The target was an XRE-family helix-turn-helix domain of a DNA-binding transcriptional regulator from Anaerocolumna.

Target sequence: MENRVKHLRKVLNLSQKDFGDVLGLRPNTISSIETGKNTLTEQNIKMICGAFQINENWLRNGTGEMYRKPPEIDELTRVVNEIVKSEDVFAKRFLIAYWNLSKENRTVISDFIDKLANNK

Starting nanobody, numbered sequentially along the chain: QVQLVESGGGSVQAGGSLRLSCAASGSLSSFKSLAWFRQAPGKGREGVAVISLNTQYADAVKGRFTISQDNAKNTLYLQMNSLKPEDTAMYYCAANRGGFNIPLKFWAKLMKYWGQGTQVTVSS

Predicted structure:
Amino acid sequence: MENRVKHLRKVLNLSQKDFGDVLGLRPNTISSIETGKNTLTEQNIKMICGAFQINENWLRNGTGEMYRKPPEIDELTRVVNEIVKSEDVFAKRFLIAYWNLSKENRTVISDFIDKLANNK
Amino acid sequence: QVQLVESGGGSVQAGGSLRLSCAASGSLSSFKSLAWFRQAPGKGREGVAVISLNTQYADAVKGRFTISQDNAKNTLYLQMNSLKPEDTAMYYCAANRGGFNIPLKFWAKLMKYWGQGTQVTVSS
């Protein structure tokens, strides 16, 4: 965990002082955390992950991706998984057919849908 | 090398409006954080507005300034309405590829790319 805190700070290109300032911690507290002299509290972990959008599993255990996914990607992933698990054959076939279209043909479809939405 | 270039600065009477633009040499949509800063003569650089995981404004500009991004035009905007003499400053756009949830006052330390600035002068 200590080396991942230092790794995060280095990737962000922040000094211990600047990193501490963002988190409301003194530079010597950051130094002590990075050297293992102080343990990370639960509050420290949540502040780091919230401020920099870090996955807690990565910070705690080194597992998974370092950065959280944007909320819109999470919603897309949820909807796609629901469609895949469903018995809705049409929804599955629509996704496959639409994505297999050329960019030009996808534009034709999106323009058509826009016209329907605007015309009643 | 990413270059940011501001435009739209100039002189205006108090109560007037200006719109600043910031063009990027690469795709503006590749940046998860975009911001405007300003620096008045003899003062430190301060954050004006940021688009990241949320949109934030300095208290002094809330309700008067609007930050917006147009990816089709590859341009970041700052619409400045009801301008006051204290808005006189050099205005800079800035960017970071990462998105963060931090208070506005800390964003200057995180910005990786900076423009050279455009002057805004508001006369009484």

All structures and outcomes described here were computed, and none was measured in an experiment.

The Leu53Val mutant, modelled in complex with the target, was seemingly a stronger binder than the starting nanobody. The original could not be placed reliably on the target, whereas the mutant settled with Val53, in CDR2, against the target's Gln53. The shorter side chain may have fitted there more easily. This became the best design so far.

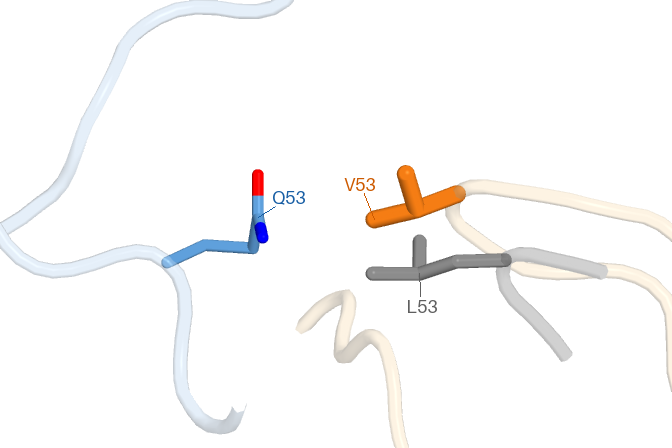
Leu53Val beside the target's Gln53, with the old side chain in gray, the new one in orange and target residues in blue. Only one of the repeated predictions is pictured each time, with dashes for its possible hydrogen bonds; a bond that most other predictions lack is treated as absent in the text.

Incorporating Asn101Gly/Leu110Ile in CDR3 was predicted to reduce affinity. Asn101 had made a backbone-to-backbone hydrogen bond with the target's Ala51, and Leu110 had rested on its Leu12 and Leu14. The mutant had no dependable pose, and the pair was dropped without showing which substitution was responsible.

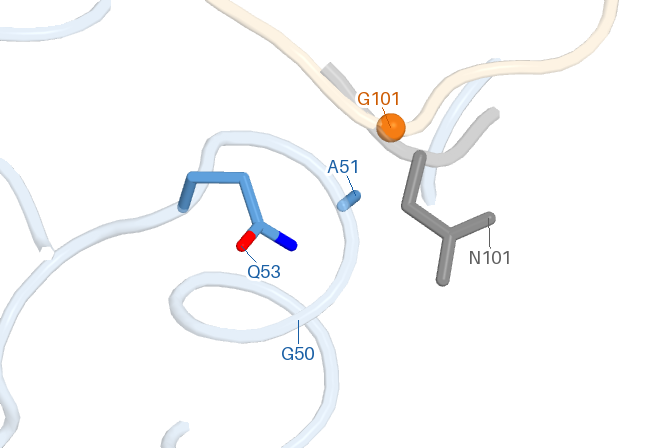
Asn101Gly with the target's Gly50, Ala51 and Gln53.

The modelled complex suggested that Phe106Leu, versus the best design so far, loosened binding. The CDR3 phenylalanine had lain against the target's Asp21 and Val22, and with leucine the placement became uncertain. A flat ring probably covered this stretch of helix better than a branched side chain, so Phe106 stayed.

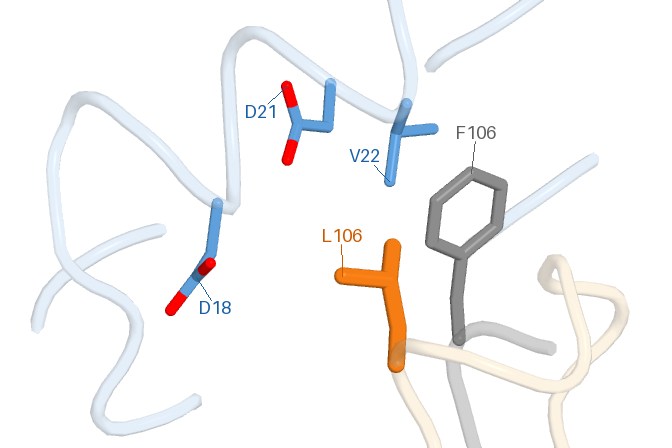
Phe106Leu with the target's Asp18, Asp21 and Val22.

The Phe100Leu mutant was seemingly a weaker binder in the model. Phe100, in CDR3, had packed against the target's Leu12 and Phe52, a hydrophobic pair well suited to an aromatic ring. Leucine kept the greasy character but gave no convincing pose, perhaps because it was too small to span both. It was discarded.

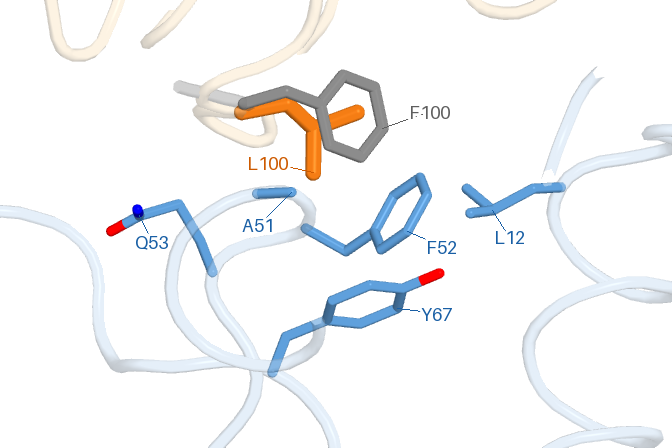
Phe100Leu with the target's Leu12, Ala51, Phe52, Gln53 and Tyr67.

Introducing Leu110Ile alone was predicted to lower affinity. Leucine's fit against the target's Leu12 and Leu14 again gave way to an unresolved complex. Isoleucine is the same size but branches nearer the backbone, so shape appeared to matter as well as hydrophobicity. Leu110 was retained.

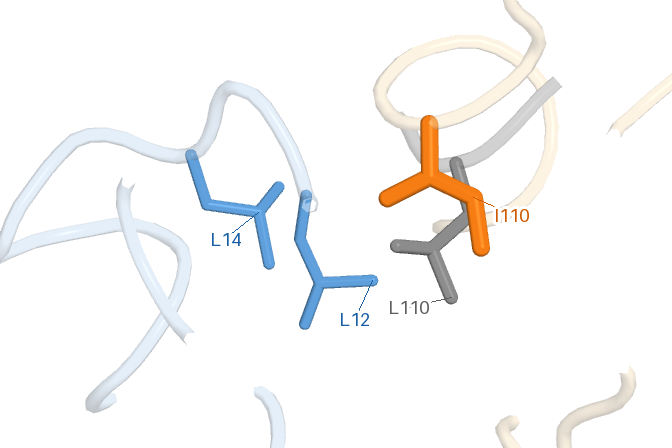
Leu110Ile with the target's Leu12 and Leu14.

Modelling suggested that Pro103Lys tightened binding relative to the best design so far. Neither side chain at this CDR3 position touched the target consistently, so the contacts did not explain the gain. Removing proline's backbone constraint may have let the loop settle differently. Lys103 was carried forward.

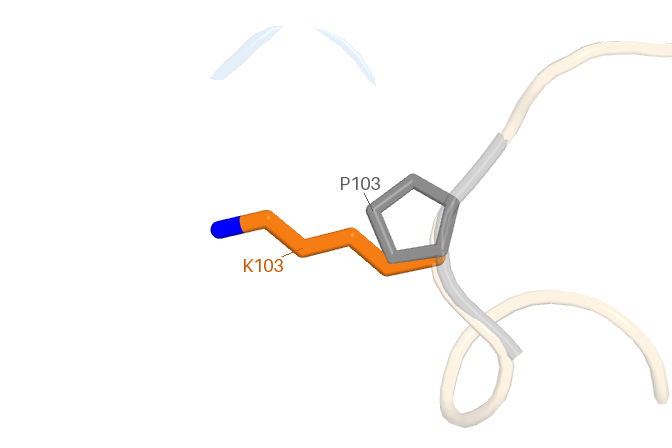
Pro103Lys, with no target residue near enough to be drawn.

The Phe100Glu mutant, modelled with the target, appeared to be a far weaker binder. The ring's packing on the target's Leu12 and Phe52 was lost, and no reliable pose remained. Pressing a carboxylate into that nonpolar patch would presumably cost it its water with little in return. Phe100 stayed.

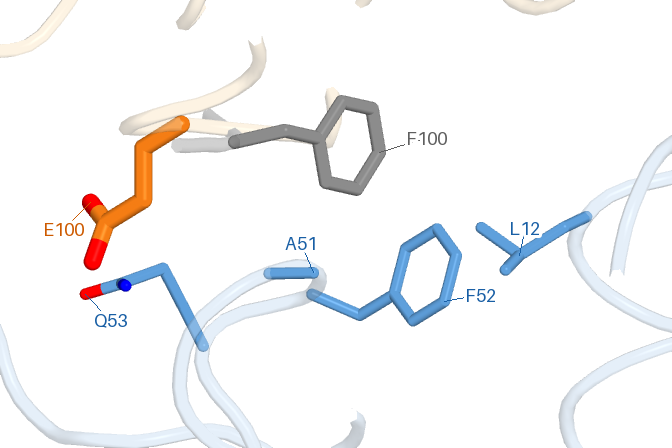
Phe100Glu laid onto the earlier design's pose, with the target's Leu12, Ala51, Phe52 and Gln53.

Incorporating Gly99Ala was predicted to leave affinity about the same. Glycine and alanine at this CDR3 position both merely grazed the target's Phe52 and Gln53. The extra methyl group seemed to be tolerated without adding useful packing, and it was not adopted.

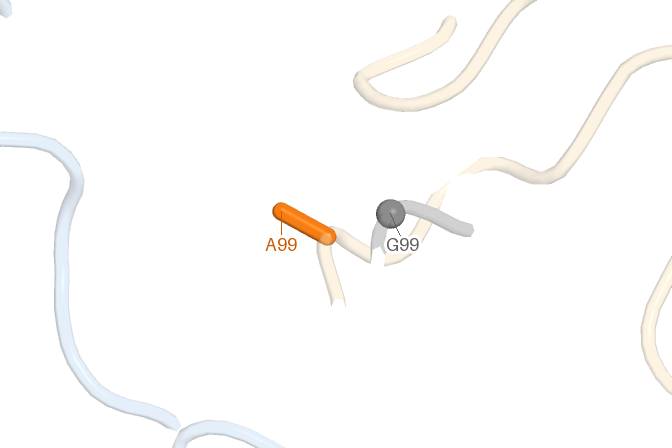
Gly99Ala, with no target residue close enough to be shown.

The model suggested that Phe100Leu/Ala108Leu/Lys112Asp, all in CDR3, greatly loosened binding. Phe100 had sat on the target's Leu12 and Phe52, Lys112 had donated a hydrogen bond to the backbone of that same Leu12, and Ala108 had made no lasting contact. Aspartate could not donate such a bond, and Phe100Leu had already been unfavorable alone, but the loss could not be apportioned. The mutant had no trustworthy pose and was set aside.

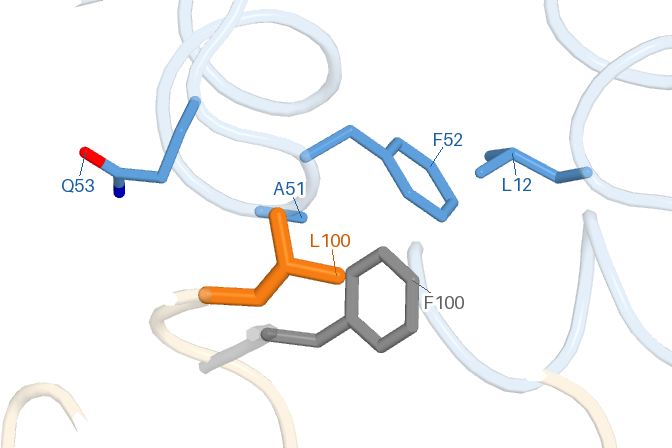
Phe100Leu with the target's Leu12, Ala51, Phe52 and Gln53.

The modelled Gly98Leu/Phe106His mutant was seemingly a stronger binder. Gly98, in CDR3, had lacked a stable contact, whereas leucine reached the target's Tyr67. His106 kept a flat ring against the target's Asp21 and Val22, and the binder's Lys109 newly packed against the target's Leu14. Either substitution could have helped, and both entered the best design so far.

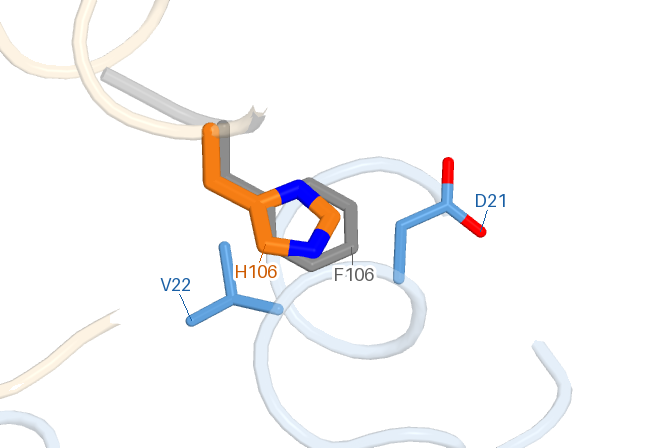
Phe106His with the target's Asp21 and Val22.

Introducing Phe100Gln was predicted to reduce affinity sharply. The packing on the target's Leu12 and Phe52 disappeared along with any well-defined pose. Because glutamine is neutral, glutamate's charge was probably not the whole problem earlier, and the patch seemed to need a large nonpolar partner. Phe100 was kept.

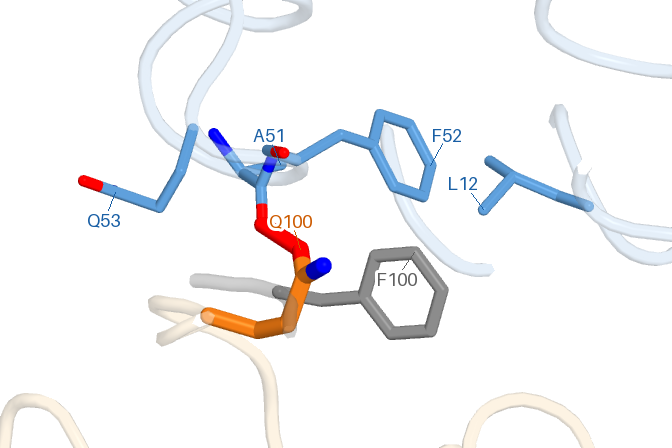
Phe100Gln with the target's Leu12, Ala51, Phe52 and Gln53.

The modelled complex suggested that Lys32Arg/Gly99Pro/Asn101Asp tightened binding. In CDR1, Lys32 had only brushed the target's Arg68, while Arg32 packed on its Pro70. Pro99 turned a glancing contact into packing against the target's Gln53, and may also have stiffened CDR3. Asp101 preserved the backbone hydrogen bond to the target's Ala51. All three were carried forward, their individual contributions unknown.

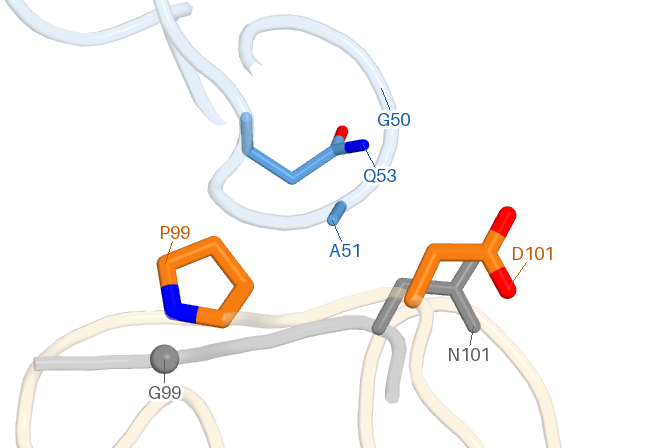
Asn101Asp and Gly99Pro with the target's Gly50, Ala51 and Gln53.

The Lys112Ile mutant, modelled in the complex, was seemingly no different as a binder. By now Lys112 only skimmed the target's Val11, Leu12 and Asn13, and isoleucine made no persistent contact. There was apparently little to lose at this edge of the interface, and the lysine remained.

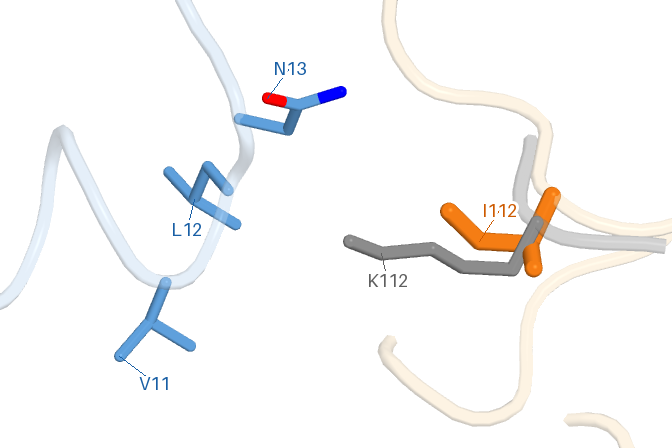
Lys112Ile with the target's Val11, Leu12 and Asn13.

Incorporating Phe100Leu into this later background was predicted to reduce affinity. This time the complex held its shape well enough to interpret: leucine still packed on the target's Phe52 but no longer on its Leu12. That supported the idea that the larger ring bridged the two, and Phe100 stayed.

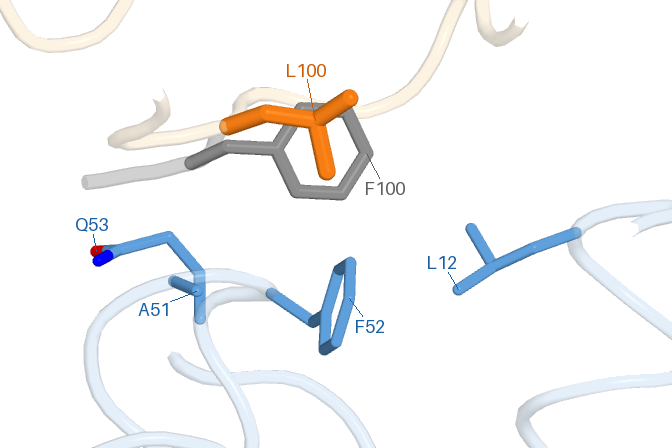
Phe100Leu among the target's Leu12, Ala51, Phe52 and Gln53.

Modelling suggested that Asp101Gly/Lys112Arg loosened binding against the best design so far. Gly101 kept the backbone hydrogen bond to the target's Ala51, and Arg112 replaced lysine's faint contacts with a hydrogen bond to the target's Leu12 backbone. The contacts therefore did not account for the loss, although glycine may have made the loop too flexible. Neither substitution was kept.

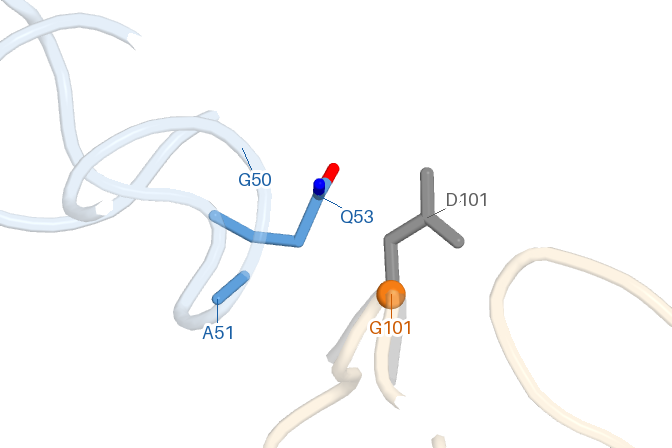
Asp101Gly with the target's Gly50, Ala51 and Gln53.

The Leu98Glu/Lys109Thr mutant appeared in the model to be a weaker binder. Glu98 still lay against the target's Tyr67, though with a more polar side chain. Lys109 had packed on the target's Leu14 and Asp18 and formed salt bridges with its Asp18 and Asp21, while the short, neutral threonine scarcely reached Leu14. Losing those charge pairs was a plausible cause, but it was not tested separately. The pair was rejected.

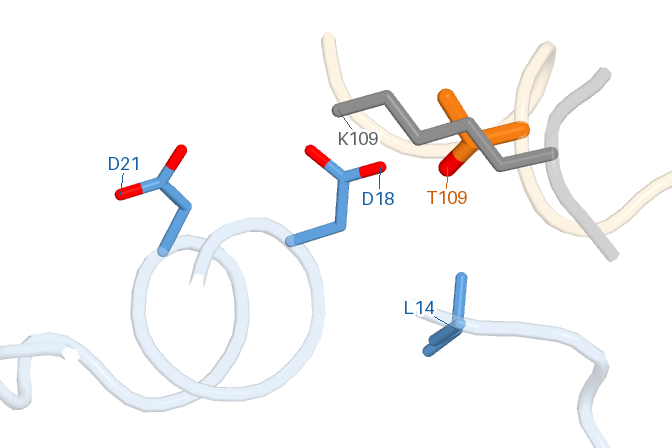
Lys109Thr with the target's Leu14, Asp18 and Asp21.

Introducing Leu98Ala/Pro99Asp was predicted to lower affinity. Position 98 moved from the target's Tyr67 to its Pro71, and position 99 exchanged packing on Gln53 for a salt bridge with the target's Lys69. The binder's Arg32 shifted too, giving up packing on the target's Pro70 for a hydrogen bond to its backbone and contacts with Lys69 and Glu72. The new interactions apparently did not repay those lost, so Leu98 and Pro99 stayed.

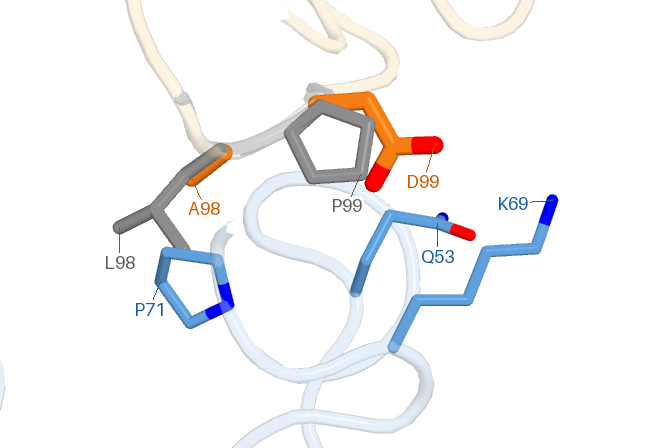
Pro99Asp and Leu98Ala, with the old binder laid onto the new pose, beside the target's Gln53, Lys69 and Pro71.

The modelled complex suggested that Arg32Tyr left binding essentially unchanged. Arginine had rested on the target's Pro70, and tyrosine rested on the neighboring Lys69 instead. One packing contact seemed to replace another, with no evident need for a positive charge, and Arg32 was retained.

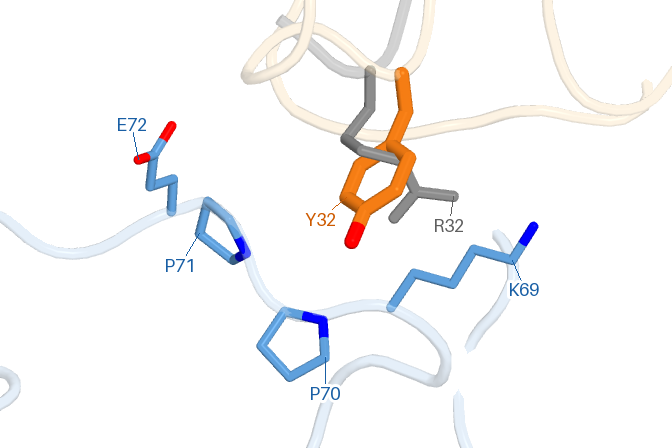
Arg32Tyr with the target's Lys69, Pro70, Pro71 and Glu72.

The best design overall carried Lys32Arg/Leu53Val/Gly98Leu/Gly99Pro/Asn101Asp/Pro103Lys/Phe106His. It had a confidently modelled interface and was predicted to bind far better than the starting nanobody.

Final sequence: QVQLVESGGGSVQAGGSLRLSCAASGSLSSFRSLAWFRQAPGKGREGVAVISVNTQYADAVKGRFTISQDNAKNTLYLQMNSLKPEDTAMYYCAANRLPFDIKLKHWAKLMKYWGQGTQVTVSS

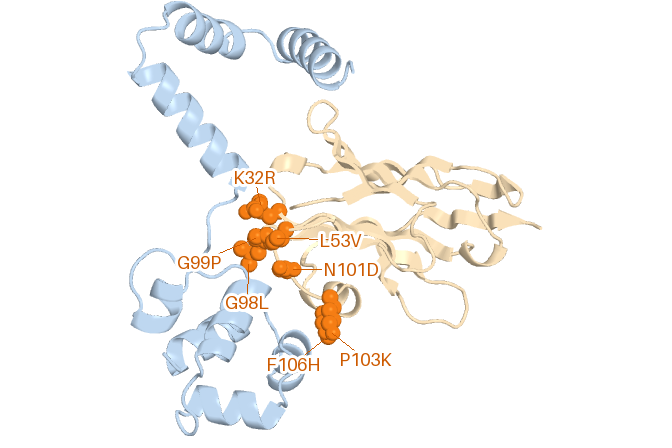
The whole final complex, with the target in pale blue, the binder in pale orange and side chains that differ from the start as orange spheres.

The predictions favored a binder that covered the target's hydrophobic patch with CDR3. The clearest preferences were for phenylalanine at 100, spanning the target's Leu12 and Phe52, and leucine at 110, against its Leu12 and Leu14. Between them, the binder's Asp101 hydrogen-bonded to the target's Ala51 through the backbone, and Ile102, which was never varied, packed on the target's Val22 and Ala51.

Along the target's acidic helix, the models favored a flat ring at 106, where the final histidine packed on Asp21 and Val22 and hydrogen-bonded to the Asp21 backbone. A long, positive side chain at 109 appeared to suit the target's Asp18 and Asp21. Elsewhere, compact Val53 and Pro99 met the target's Gln53, and Leu98 met its Tyr67. Lysine was preferred to proline at 103 despite making no steady contact, while positions 32 and 112 tolerated some change.

The predictions argued most strongly against polar or charged residues at 100, and also against leucine at 100 or 106 and isoleucine at 110. Glycine at 101, threonine at 109, alanine at 98, and acidic residues at 98, 99 or 112 were disfavored only in combinations, so those cautions were less certain.